# Shaping a nanobody against a bacterial acetyltransferase

The surface in question, on a bacterial acetyltransferase, is a stretch of β-sheet flanked by helices and loops, where aromatic side chains lie alongside charged ones. What should a nanobody bring to it?

Target sequence: MLVADRDGAIVGYVCYGPTPMTEGTYDLYWIASDPQVRGQGVGASLVSGMEGDLRRQKARIIRVETSATEAYGPTRGFYASMKYNEEARIRDFYKVGDDLIILTKRV

Starting nanobody: QVQLQESGGGLVQPGGSLRLSCIASGRTDSISAMGWFRQVPGKERTFVSGIRILSGKTYYVNSVKGRFTISRDRAKNTVYLQMNSLKPEDTAVYYCAAFIARDLALYWGQGTQVTVSS

Folding the sequences together gives this model.
């Protein structure tokens, strides 16, 4: 896990770890920041820091699991801006009309 | 608008067990994941365990794998952390956290103290 610090206060987190039963695949569990600092690049800095750490660990694939619904639209947009791409989709996985989306970045 | 209430902390001997609970209220349909962080005085909060609400997928930091189990009761908007084989280094304040994807944000409970000592 990595944190973002602003003036001695923690304002964001990225949590990640190895994907079980794989060589070099890691899951990004979630990324979040304090709403008061949203739009200031904290999320991008956290993702970049995680990617640097995982490259040192010889990661090959970083994986993100998300939903296709409107509620997850901002999350999907953020990962697209960080060059994560849709690798797979299971239609109606959560319920009818709500797909599971797997995003990946190859490192 | 999201409110989290932890319970189940306490004092326990090494090798003992505790079960933490966290009940969510407010925007519960917007919660995509819940989990537990812990904090030792003078240090940063660190991730312990998490669960994605819809898929049930679980995550653990290596130091607690095999000892801690996170689970959820969707009907009660509650997550649990079963902590077994507790060690003195598990002593910390444990915080429940909820992730709301729409906000790209974590929301925190007030914390519950876990103390493991002889």
């Amino acid at each position: 896990m990595l944190v973002a610090d602003r003036d001695g206060a923690i304002v964001g987190y990225v949590c990640y770890g190895p994907t079980p039963m794989t060589e070099g695949t890691y899951d990004l569990y979630w990324i979040a920041s304090d709403p008061q600092v949203r739009g200031q690049g904290v999320g991008a800095s956290l993702v970049s820091g995680m990617e640097g750490d995982l490259r040192r660990q010889k990661a090959r694939i970083i994986r993100v699991e998300t939903s296709a619904t409107e509620a997850y639209g901002p999350t999907r947009g953020f990962y697209a801006s960080m060059k994560y791409n849709e690798e797979a989709r299971i239609r109606d996985f959560y319920k009818v009309g709500d797909d599971l989306i797997i995003l990946t970045k190859r490192v | 608008q999201v409110q989290l209430q932890e319970s189940g902390g306490g004092l326990v001997q090494p090798g003992g067990s505790l079960r933490l609970s966290c009940i969510a209220s407010g925007r519960t349909d917007s919660i995509s994941a819940m989990g537990w962080f812990r904090q030792v005085p003078g240090k940063e909060r660190t991730f312990v365990s998490g669960i994605r609400i819809l898929s049930g997928k679980t995550y653990y930091v290596n130091s607690v794998k095999g000892r801690f189990t996170i689970s959820r009761d969707r009907a009660k908007n509650t997550v649990y952390l079963q902590m077994n084989s507790l060690k003195p280094e598990d002593t910390a304040v444990y915080y429940c956290a909820a992730f709301i994807a729409r906000d790209l944000a974590l929301y925190w409970g007030q914390g519950t103290q876990v103390t493991v000592s002889s």

The target's strands carry Y13, Y29, W30 and E65, its helices E70, T75 and F78, and its loops R38, Y94 and D98. Nanobody numbering is sequential and follows no antibody scheme. Every structure and outcome here is computed, and none is measured.

Each variant is made from, and compared with, the baseline: the best design so far. The first baseline is the starting nanobody, which the model cannot place on the target with confidence.

## S32P

Does a proline in CDR1 matter? With S32P, predicted binding is essentially unchanged, and the baseline stays. The proline rests against the target's Y72, but this contact brings no evident advantage.

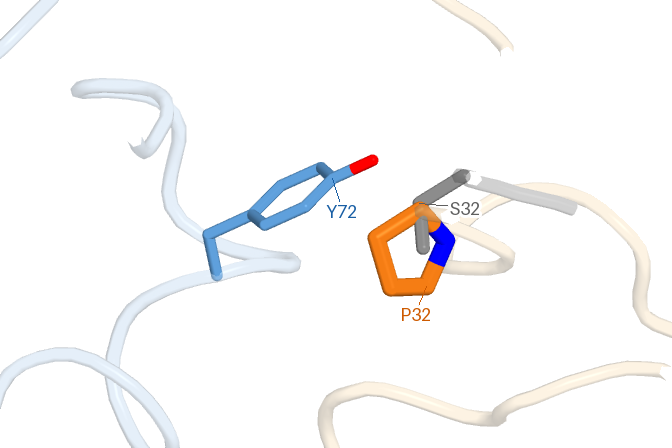
S32P beside target Y72, with the old side chain in gray, the new one in orange and the target in blue. Each close-up shows one of several predicted models, with close polar atoms joined by dashes; the text counts only contacts that most of the models share.

## S32D/L104Y/Y107N

What about an acid there, with two CDR3 changes? S32D/L104Y/Y107N ranks worse and is dropped. The model finds no reliable placement, so contacts cannot say why.

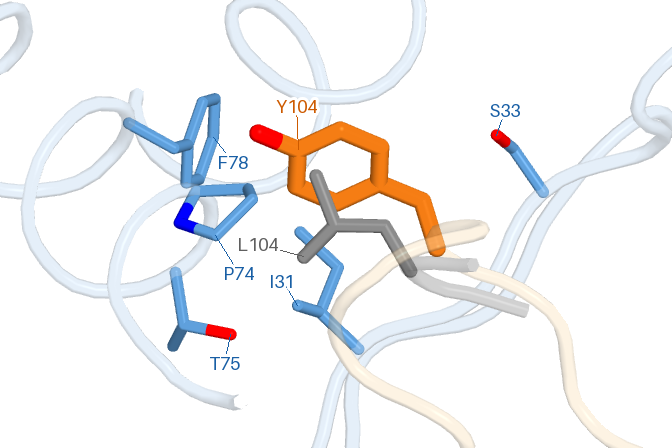
L104Y with target I31, S33, P74, T75 and F78.

## A105W

What does a much larger side chain do in CDR3? A105W ranks about level with the baseline and is not kept. Tryptophan offers more surface to bury, yet the nanobody's position stays uncertain.

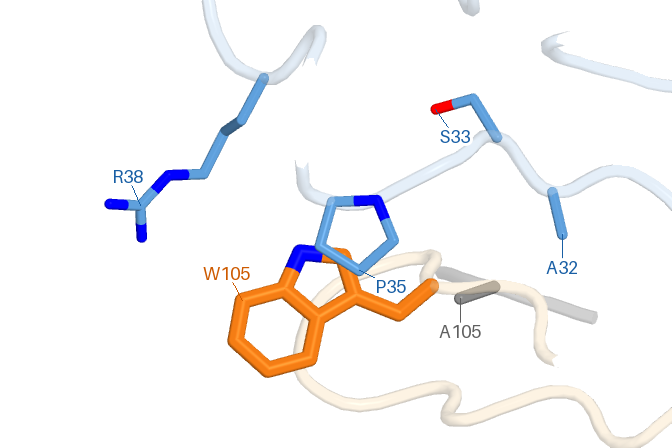
A105W with target A32, S33, P35 and R38.

## G50F

And a ring in place of a CDR2 glycine? G50F leaves predicted binding about the same. The phenylalanine lies against the target's Y29 and W30, a chemically reasonable pairing that is not enough to replace the baseline.

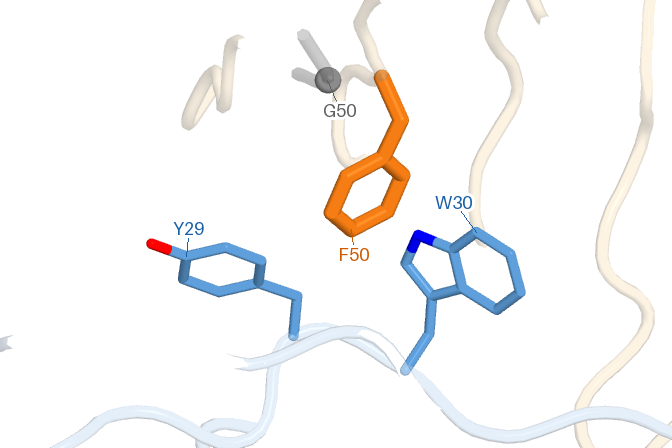
G50F with target Y29 and W30.

## S32A/A33S/L104P/A105V

How do small exchanges in CDR1 combine with proline and valine in CDR3? S32A/A33S/L104P/A105V comes out behind in the prediction. No dependable complex emerges to show which change is responsible.

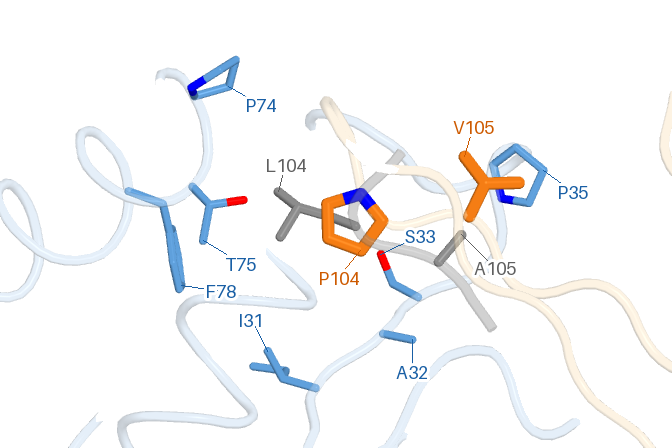
L104P and A105V with target residues including I31, P35, T75 and F78.

## S32N/T58A/A101P

Suppose each CDR takes one change? S32N/T58A/A101P is expected to hurt. Proline restricts a loop's shape, but with three changes and an unresolved placement, the loss cannot be assigned to it.

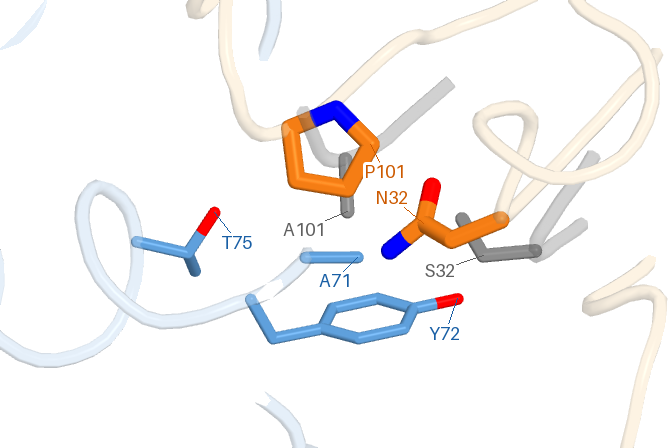
A101P and S32N with target A71, Y72 and T75.

## G50R/L104Y/A105L

How does added bulk in CDR2 and CDR3 fare? G50R/L104Y/A105L is less likely to bind, by the model. L104Y has now appeared in two lower-ranked variants, though never alone, and neither yields trustworthy contacts.

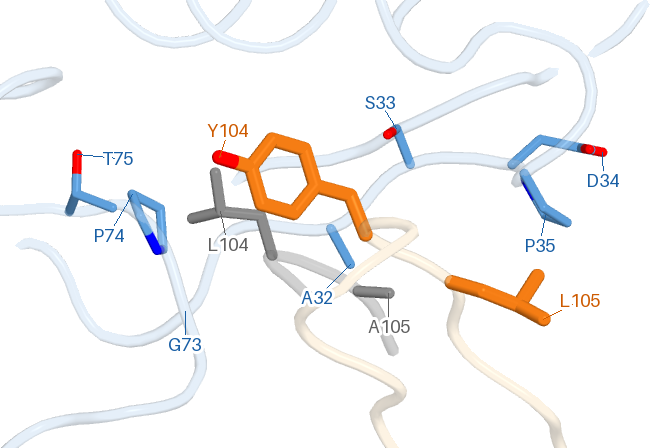
L104Y and A105L with target A32 to P35 and G73 to T75.

## A101K

The target has several acids, so what does a lysine in CDR3 do? A101K reduces predicted binding. There is no settled geometry to explain this, but a positive charge here is evidently not sufficient.

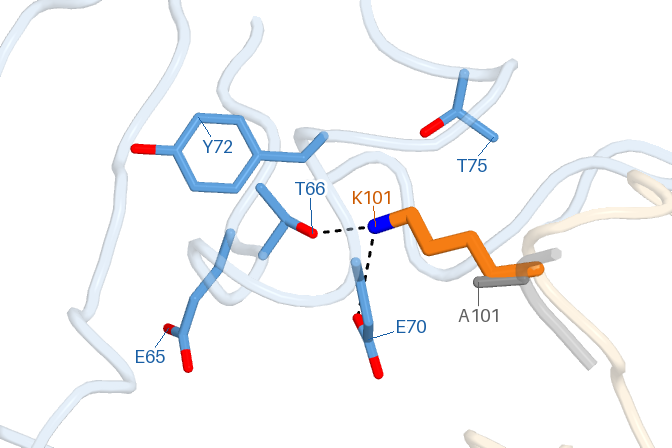
A101K with target E65, T66, E70, Y72 and T75.

## G50P/S55R/Y59L/R102L

What if CDR2 is reworked while CDR3 loses its arginine? G50P/S55R/Y59L/R102L ranks worse. The complex remains ill defined, and the four effects cannot be separated.

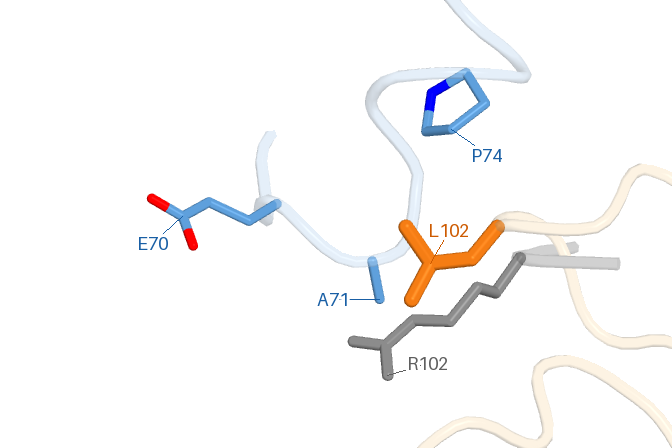
R102L with target E70, A71 and P74.

## L104N

Does it matter whether CDR3 position 104 is oily or polar? L104N is expected to hurt, so the starting nanobody remains the baseline. Asparagine is close to leucine in size, which suggests that hydrophobic character matters, although neither design is placed well enough to confirm it.

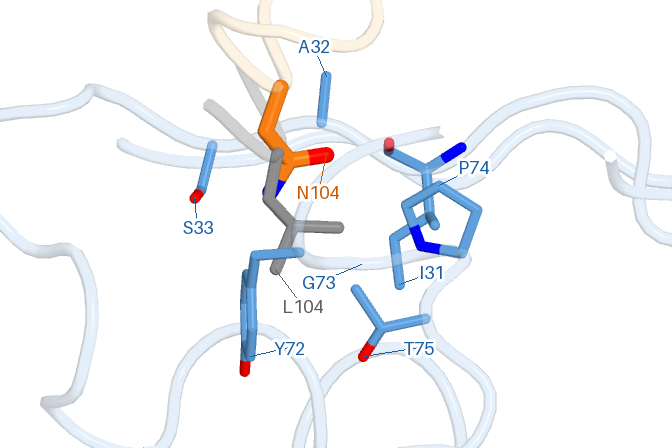
L104N with target I31 to S33 and Y72 to T75.

## Y59W

What comes of enlarging an aromatic residue in CDR2? Y59W improves predicted binding and becomes the baseline. The nanobody now takes a defined position, with its W59 against the target's Y29. The broader ring may help seat CDR2 in this particular sequence.

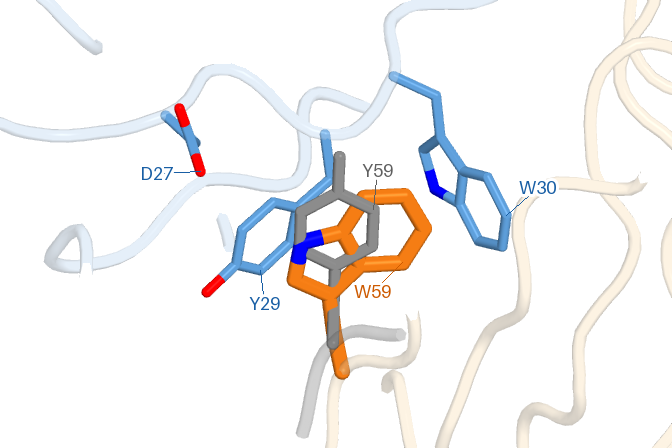
Y59W with target D27, Y29 and W30.

## K57S/W59Y/F99Y/A101Q

What happens if that tyrosine returns along with three other changes? K57S/W59Y/F99Y/A101Q comes out ahead in the prediction, and all four are carried forward.

In CDR3, F99 lay against the target's W30 and A32. Y99 lies against W30 and I31 and hydrogen bonds to the I31 backbone, plausibly through its added hydroxyl. The nanobody's Q101 keeps alanine's contact with target E70 while hydrogen bonding to T66 and, through its own backbone, to T75.

In CDR2, K57 formed a salt bridge with target D27 but sat near the positive R63. Serine gives up both attraction and repulsion, and only grazes target E65. The restored Y59 meets target D27 as well as Y29.

Elsewhere, the nanobody's F37, F47 and R52 gain packing against target C15, Y29 and E65 respectively, while its R102 loses a backbone-to-backbone hydrogen bond with T75. The new CDR3 hydrogen bonds may explain the gain, but no change is isolated.

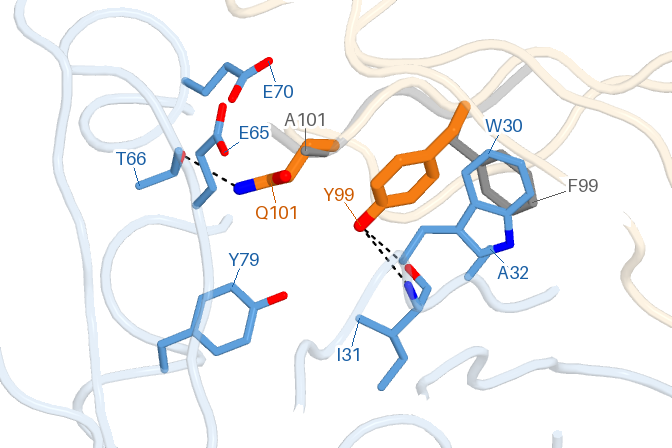
F99Y and A101Q with target residues including W30, I31, T66 and E70.

## S32D

How does aspartate at CDR1 position 32 behave on its own? S32D reduces predicted binding and is discarded. Serine hydrogen bonded to target E70, whereas aspartate bonds to and leans on target Y72.

The nanobody's Q101 also shifts its packing from target E70 to T75, its R52 loses a hydrogen bond to the target's E65 backbone, and its R102 leaves target G73. One reading is that a negative charge near E70 unsettles the neighboring loops.

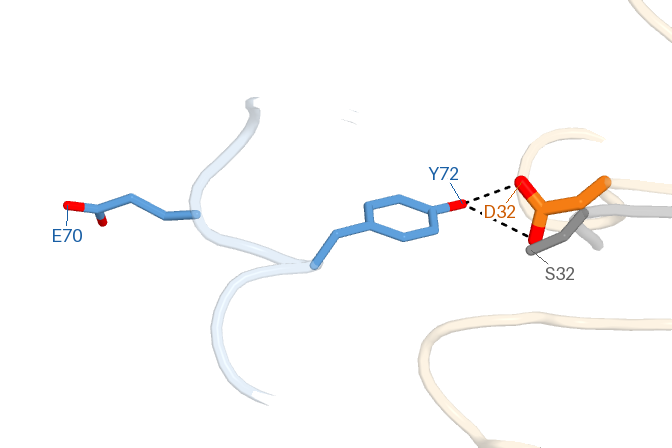
S32D with target E70 and Y72.

## S57T/Y59W/L106W

What do a threonine and two tryptophans do to this baseline? S57T/Y59W/L106W ranks far worse, and the model can no longer place the nanobody reliably.

In the baseline, CDR3's L106 fits against target Y13, W30 and A32, where tryptophan may be too large. That is only an inference, since the CDR2 changes near target E65 and Y29 could contribute. Y59W was expected to help earlier, but in a different sequence.

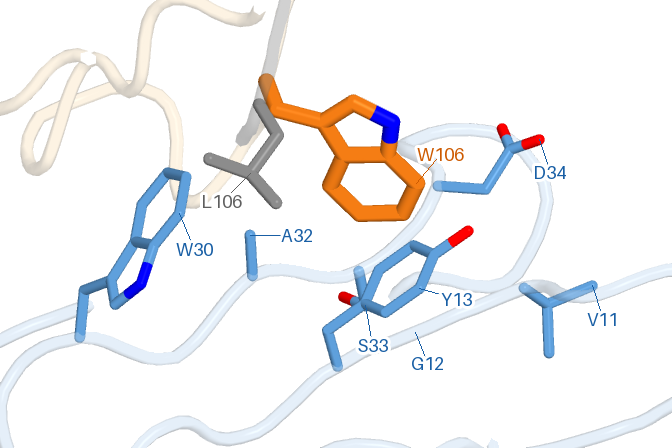
L106W with target residues including Y13, W30 and A32.

## L54R/R102S/L106D

What if two leucines become charged and an arginine becomes serine? L54R/R102S/L106D greatly improves predicted binding and is the new baseline.

In CDR2, R54 preserves leucine's contact with target Y94 and adds a salt bridge to D98. Arginine suits such a spot, having a long stem for packing and a charged tip.

In CDR3, S102 gives up arginine's contact with target G73 but stays against E70, and its backbone bonding to T75 now includes a backbone-to-backbone link. D106 loses leucine's contact with target W30, remains against Y13 and A32, and hydrogen bonds to Y13.

The nanobody's L104 also gains packing against target I31 and a backbone hydrogen bond to R38, while its R52 loses a bond to the target's Y29 backbone. Matched polar partners probably help, though the three changes share the credit.

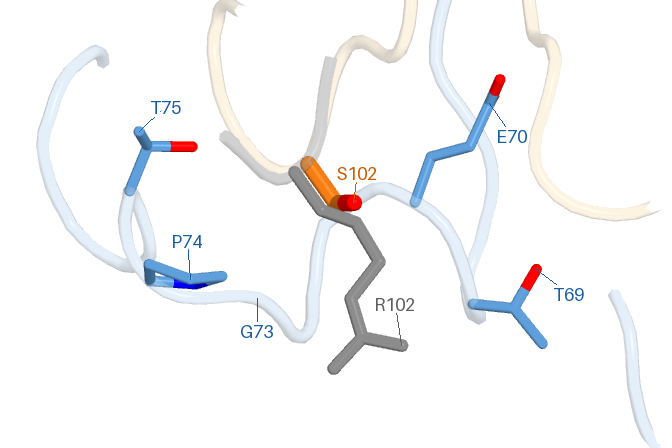
R102S with target T69, E70, G73, P74 and T75.

## A33Q/R52F/A105T

And if two alanines turn polar while an arginine turns aromatic? A33Q/R52F/A105T ranks better and is kept.

In CDR1, Q33 retains alanine's contact with target W30 and reaches the Y29 backbone with a hydrogen bond. In CDR2, F52 still rests on target E65 but forfeits arginine's hydrogen bond to that residue's backbone and its salt bridge with E70. In CDR3, A105 brushed target A32 and R38, and T105 only brushes R38.

The nanobody's Q101 gains a backbone hydrogen bond to target T75. Its S32 loses the bond to target E70, and its L104 loses both the I31 contact and a backbone bond with target S33. The new glutamine may compensate, but with so much given up, the contacts do not fully explain the gain.

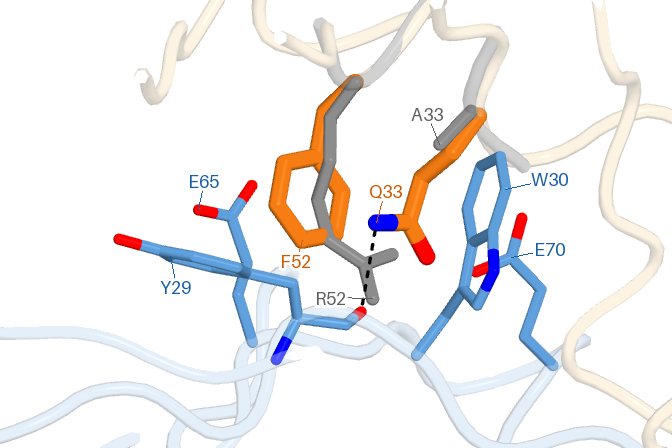
R52F and A33Q with target Y29, W30, E65 and E70.

## The resulting nanobody

This last variant is the best overall. It ranks far better than the start, and its interface is predicted with confidence.

Final sequence: QVQLQESGGGLVQPGGSLRLSCIASGRTDSISQMGWFRQVPGKERTFVSGIFIRSGSTYYVNSVKGRFTISRDRAKNTVYLQMNSLKPEDTAVYYCAAYIQSDLTDYWGQGTQVTVSS

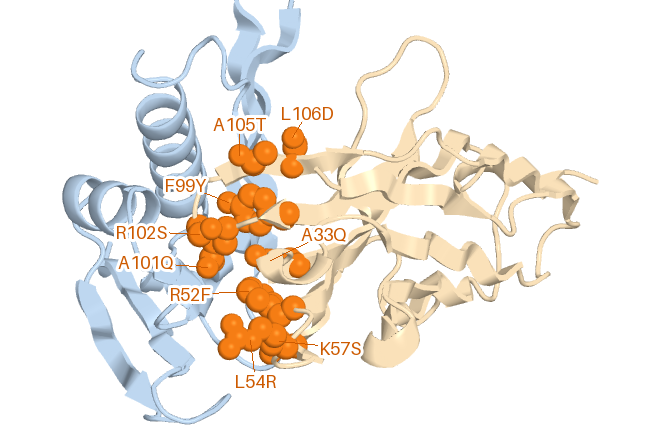
The whole final complex, with the target in pale blue, the nanobody in pale orange and side chains that differ from the start as orange spheres.

## What does this target want from a binder?

Over the sheet, the predictions favor aromatic cover. The nanobody's framework residues F37, F47 and W108, together with Y59 and Y99, lie across the target's Y13, C15, Y29 and W30.

Around that core, they favor polar side chains with specific partners: glutamine at 33 and tyrosine at 99 for the target's backbone, glutamine at 101 for its T66, aspartate at 106 for its Y13, and arginine at 54 for its Y94 and D98. Serines at 55 and 57 bond to target E65. The CDR3 backbone from 101 to 104 engages target T75 and R38, with a small serine at 102 and a leucine at 104 that meets target T75 and F78. The favored substitutions arrived in groups, so their individual worth is uncertain.

The predictions disfavor aspartate at 32, lysine at 101 and asparagine at 104, each tested alone, and less certainly tryptophan at 106. Added bulk at 50 or 105 brings no predicted benefit by itself. What the model tends to favor is a side chain that keeps its packing while reaching a hydrogen-bond or charge partner.